Student: The target is a reverse transcriptase Ty1/copia-type domain-containing protein from Pentapetalae.

Target sequence: MKDLGKLKYFLGLEIARGPEGIYVSQRKYALDIIVEAGLLNAKPCSVPTELNHKLALASALPHTNPQQYRRLIGRHIYLTFTRLELSYNVHILSQFMQNPLEEHWLAGLRVVKYLKGCPGQGIMLRSDCDMKLTAL

Starting binder: MSEEEKKEKREFIIAMRAILDYHKYEAKREKDPKKREEKLKLIEIQRKLFEKFYGVKFPEELSEEAIEILKKGGYEAYFKKFGEPPLQ

Tutor: The structures and outcomes we discuss are a model's predictions, plausible but unmeasured.

Student: Does Ala18Lys/Tyr25Ala/Leu62Gln in the binder give stronger binding than the starting design, our first reference?

Tutor: No; predicted binding matches the reference, which stays. In the first helix, position 18 only grazes the target either way, while Ala25 gives up tyrosine's contact with target Cys129. Loop position 62 makes no lasting contact.

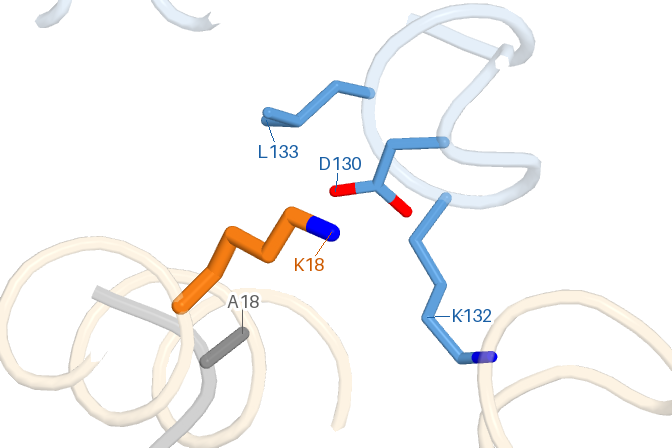
Ala18Lys, with the old side chain gray, the new one orange, and target Asp130, Lys132 and Leu133 blue. These views use one predicted model apiece and draw its polar contacts as dashes; the discussion ignores those that don't recur across predictions.

Student: Is Arg29Trp deleterious to binding?

Tutor: No; it is predicted to be highly advantageous, and becomes the reference. Arg29, in the first helix, has no steady partner, whereas tryptophan lies against target Met131. A broad ring probably suits that flexible, nonpolar side chain. The binder also shifts, bringing its Phe12 and Ala15 against target Phe81.

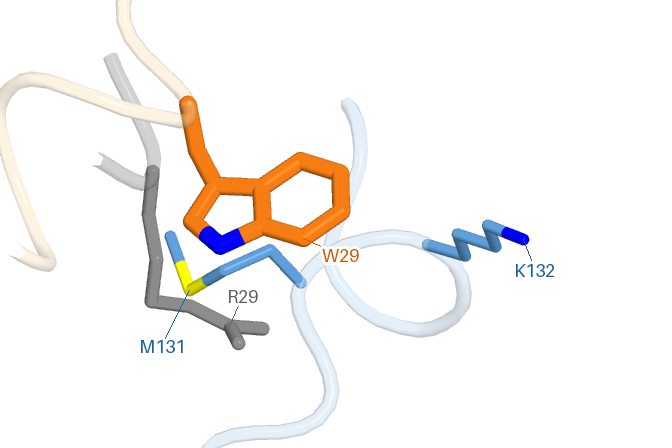
Arg29Trp beside target Met131 and Lys132.

Student: Does the Ile43Val variant bind more tightly than the reference?

Tutor: No; modelled binding is much weaker. Both residues touch target Leu84 from the second helix, but the binder moves and its first helix loses contacts with target Phe10, Phe81 and Ile123. One missing methyl group may alter how the helices sit.

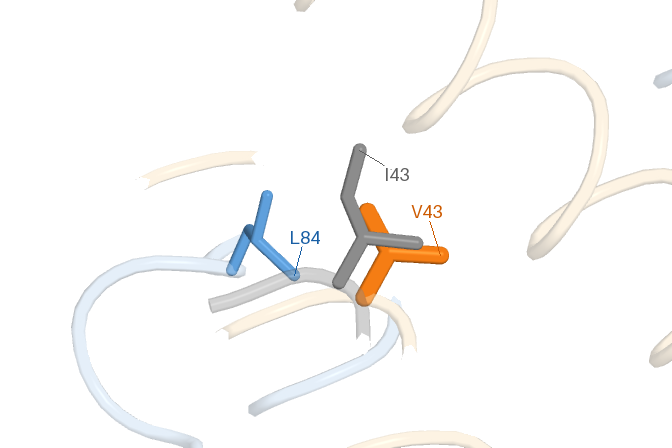
Ile43Val beside target Leu84.

Student: Can I order Phe79Ile without worrying about losing binding?

Tutor: No, binding is expected to drop sharply. Phe79, in the fourth helix, rests on target Ile22 and Leu125. Isoleucine is also hydrophobic but apparently too short to reach these strand residues. The binder shifts, losing contacts with target Cys129 too.

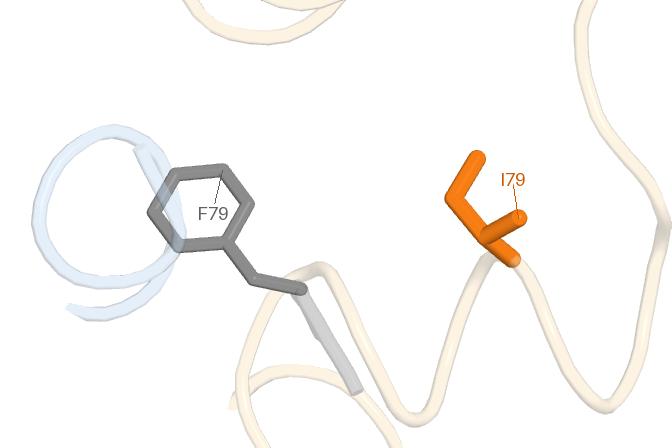
Phe79Ile, with the old binder overlaid on the new pose and no target residue close enough to draw.

Student: State whether His23Tyr/Lys28Met/Ile43Val is favourable or unfavourable.

Tutor: Favourable in the model, so all three substitutions enter the reference. His23, in the first helix, touches only target Leu84. Tyrosine adds packing against target Phe81 and Ile123, and hydrogen bonds to the backbone of Phe81 and Arg83. Binder Gln46 also gains a hydrogen bond to target Thr80. Position 28 makes no steady contact, and Val43 still meets target Leu84. Since valine alone fares badly, Tyr23 is a plausible contributor, but this design cannot separate them.

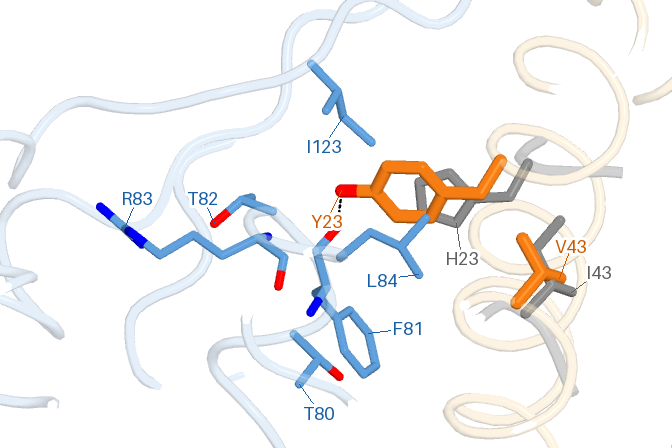
His23Tyr and Ile43Val with target Thr80, Phe81, Arg83, Leu84 and Ile123.

Student: Is binding preserved, improved, or reduced following Gly73Trp?

Tutor: Greatly reduced, by prediction. Gly73, in the third helix, just brushes target Ser127. Tryptophan reaches target Leu7, but the binder moves, and its Tyr23 and Gln46 each lose a hydrogen bond. There may be too little room for a ring in the original arrangement.

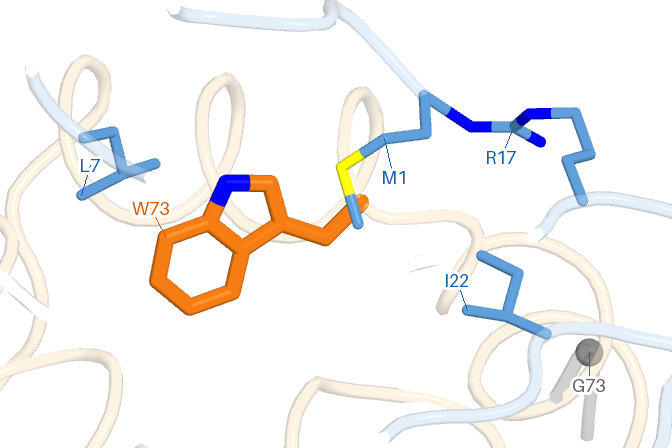
Gly73Trp near target Met1, Leu7, Arg17 and Ile22, with the old binder overlaid on the new pose.

Student: Does Tyr23Ser bring about stronger binding?

Tutor: No, computed binding weakens. Serine keeps none of tyrosine's contacts, and binder Gln46 loses a hydrogen bond to target Thr80. A hydroxyl evidently needs the ring to carry it to the target backbone and fill the space among Phe81, Leu84 and Ile123.

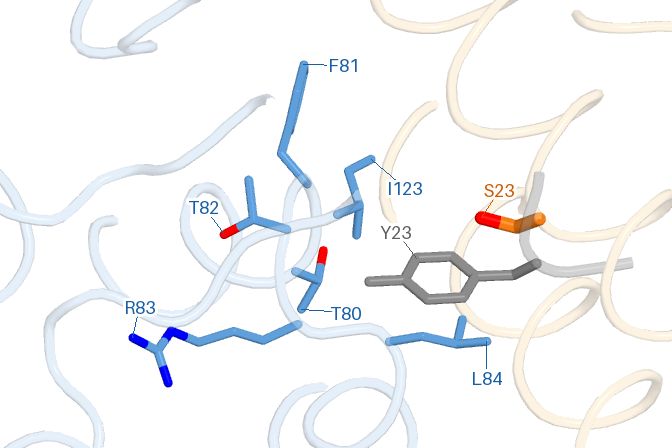
Tyr23Ser with target Phe81, Arg83, Leu84 and Ile123.

Student: Is Val43Phe/Gly73Trp/Gln88Phe deleterious?

Tutor: Yes, strongly deleterious in the model. Phe43 has only glancing contact with target Leu84, where valine packs well. Trp73 skims target Ser127, and terminal Phe88, unlike glutamine, grazes Leu13 and Ile15. The added bulk buys little contact, and Gly73Trp is costly alone, so the other substitutions are hard to judge.

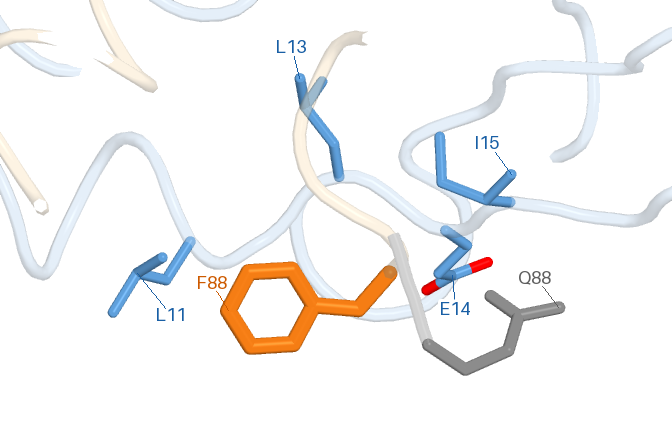
Gln88Phe near target Leu11, Leu13, Glu14 and Ile15, with the old binder overlaid on the new pose.

Student: Does the Gln46Leu/Phe53Leu/Tyr75Leu variant bind more tightly?

Tutor: No; predicted binding is far weaker, with no reliable placement on the target. In the reference, second-helix Gln46 hydrogen bonds to target Thr80, Phe53 covers target Ile77, and fourth-helix Tyr75 lies along target Leu125 and Arg126. Leucines replace an amide and two rings, and any of those losses could matter.

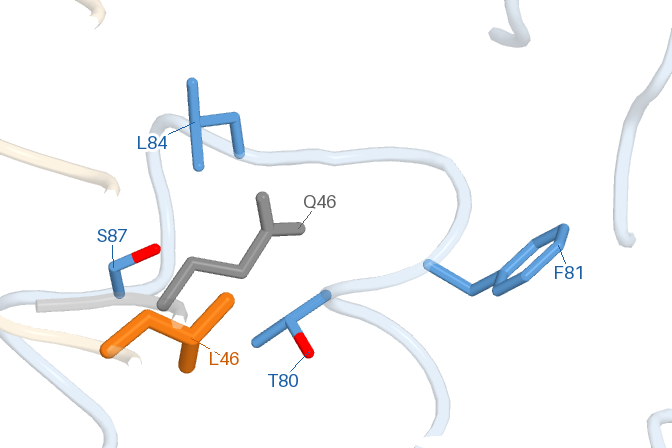
Gln46Leu with target Thr80, Phe81, Leu84 and Ser87.

Student: Can I safely order Glu4Ala/Trp29Arg/Gly73Ile?

Tutor: No, binding is expected to fall steeply. Position 4 has no steady partner either way. Arg29 only brushes target Met131, and Ile73 finds nothing to hold. The binder shifts, losing contacts with target Phe10, Ile15 and Ile22. Undoing the helpful tryptophan probably contributes, though bulk at 73 may too.

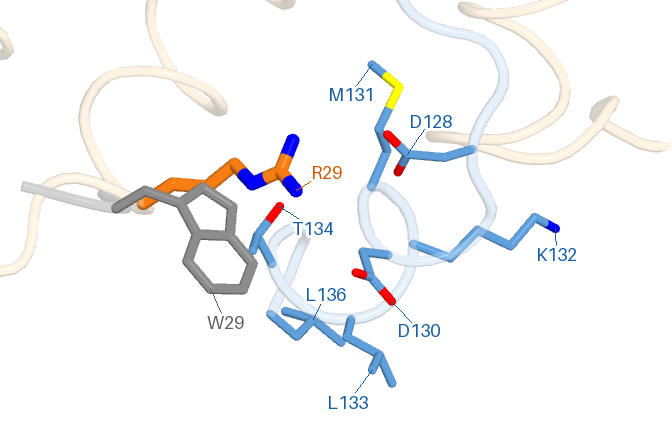
Trp29Arg with target Asp130, Met131, Lys132 and Leu136.

Student: State whether Phe50Ile is favourable or unfavourable.

Tutor: Neither; it looks neutral in the model, and the reference stays. Isoleucine still meets target Phe81 from the second helix, suggesting that a nonpolar side chain suffices. The binder shifts, trading some hydrogen bonds for packing on target Ile123 and Cys129.

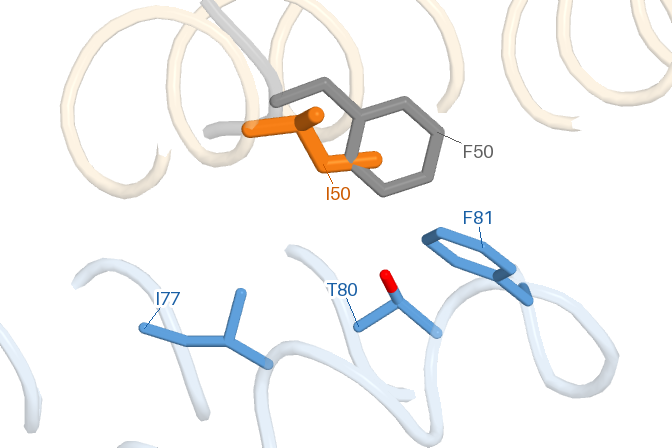
Phe50Ile with target Ile77, Thr80 and Phe81.

Student: Is binding preserved, improved, or reduced following Phe12Tyr/Phe79Val/Leu87Ala?

Tutor: Predicted binding is much reduced, and the binder's position is too uncertain to read new contacts. In the reference, first-helix Phe12 nestles among target Phe10, Tyr78 and Phe81, while Phe79 and the tail's Leu87 cover target Ile15, Ile22 and Leu125. Shrinking those two probably uncovers that patch, echoing Phe79Ile. The effect of the added hydroxyl at 12 cannot be separated out.

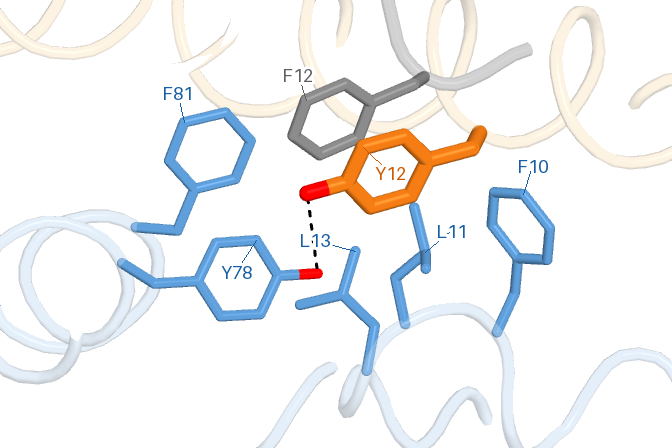
Phe12Tyr with target Phe10, Tyr78 and Phe81.

Student: Does Ile19Leu/Tyr23Asn/Lys31Glu strengthen binding?

Tutor: No, modelled binding weakens greatly. First-helix Leu19 keeps target Phe81 and adds Ile123, and loop position 31 has no steady contact before or after. Asn23 retains only target Leu84, losing tyrosine's backbone hydrogen bonds. That fits the serine result, though the other substitutions may add to the damage.

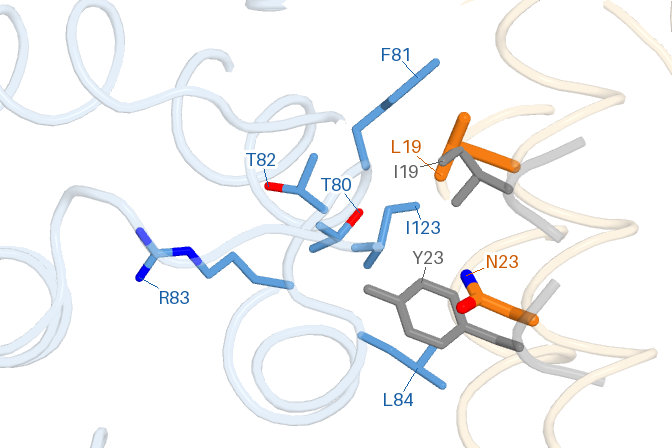
Tyr23Asn and Ile19Leu with target Phe81, Arg83, Leu84 and Ile123.

Student: Is Tyr75Phe deleterious?

Tutor: Yes, severely so in the prediction. Tyr75 lies against target Leu125 and Arg126, and forms a backbone-to-backbone hydrogen bond with Arg126. Phenylalanine instead touches target Leu136 as the binder moves. The lost bond does not use the hydroxyl, so the contacts leave unclear why removing it matters so much.

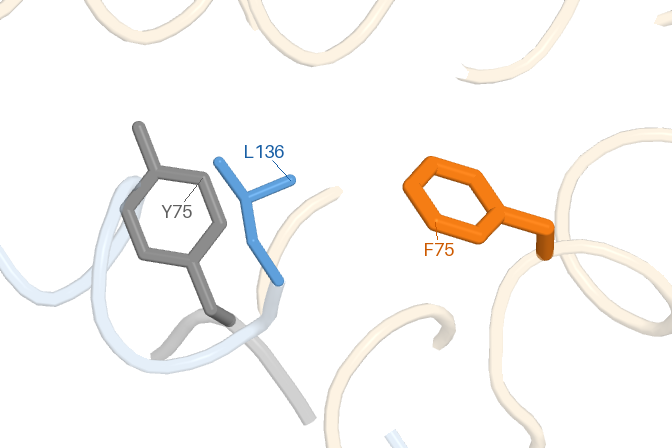
Tyr75Phe near target Leu136, with the old binder overlaid on the new pose.

Student: Does the Pro33Glu variant bind more tightly?

Tutor: Yes, it is predicted to, and becomes the reference. Neither residue at this second-helix position holds the target. Binder Tyr25 and Leu70 gain contact with target Cys129, while Tyr23 loses its bond to target Arg83. The benefit is presumably indirect, and the contacts do not explain it.

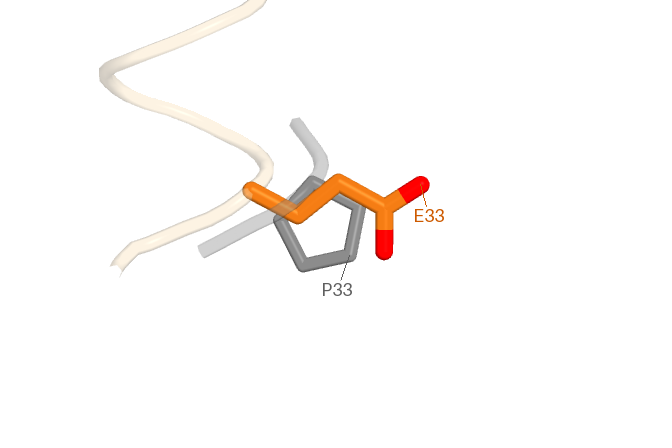
Pro33Glu, with no target residue close enough to draw.

Student: Can I order Glu4Gln without losing binding?

Tutor: Yes, predicted binding holds steady, and the reference stays. Glu4, early in the first helix, only grazes target Lys6, and glutamine makes no lasting contact. The charge seems to contribute little.

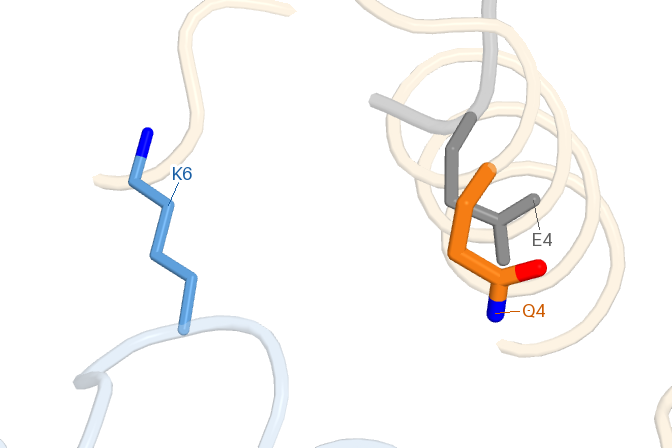
Glu4Gln near target Lys6.

Student: Which design is best overall?

Tutor: The one carrying His23Tyr/Lys28Met/Arg29Trp/Pro33Glu/Ile43Val, with a confidently modelled interface and far better predicted binding than the start.

Final binder: MSEEEKKEKREFIIAMRAILDYYKYEAMWEKDEKKREEKLKLVEIQRKLFEKFYGVKFPEELSEEAIEILKKGGYEAYFKKFGEPPLQ

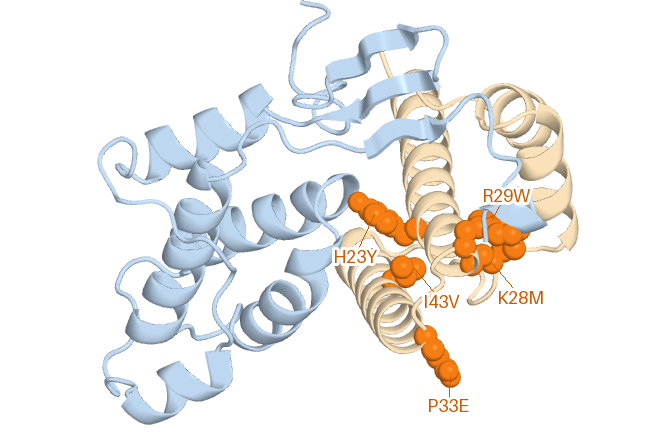
The final complex, with the target pale blue, the binder pale orange, and side chains that differ from the start as orange spheres.

Student: What does this target want from a binder?

Tutor: The predictions favour broad nonpolar packing with a few well-placed hydrogen bonds. Single substitutions support tyrosine at binder position 23, reaching target Phe81, Leu84 and Ile123; tryptophan at 29 on target Met131; tyrosine at 75 along target Leu125 and Arg126; and phenylalanine at 79 over target Ile22 and Leu125. Glutamate is favoured over proline at 33.

Binder Phe12, Phe53 and Leu87 supply further packing and Gln46 hydrogen bonds to target Thr80, though none is varied alone. Position 50 accepts either phenylalanine or isoleucine, while valine at 43 depends on its context.

The predictions disfavour small polar residues at 23, smaller side chains at 79, loss of the hydroxyl at 75, and bulk in place of Gly73.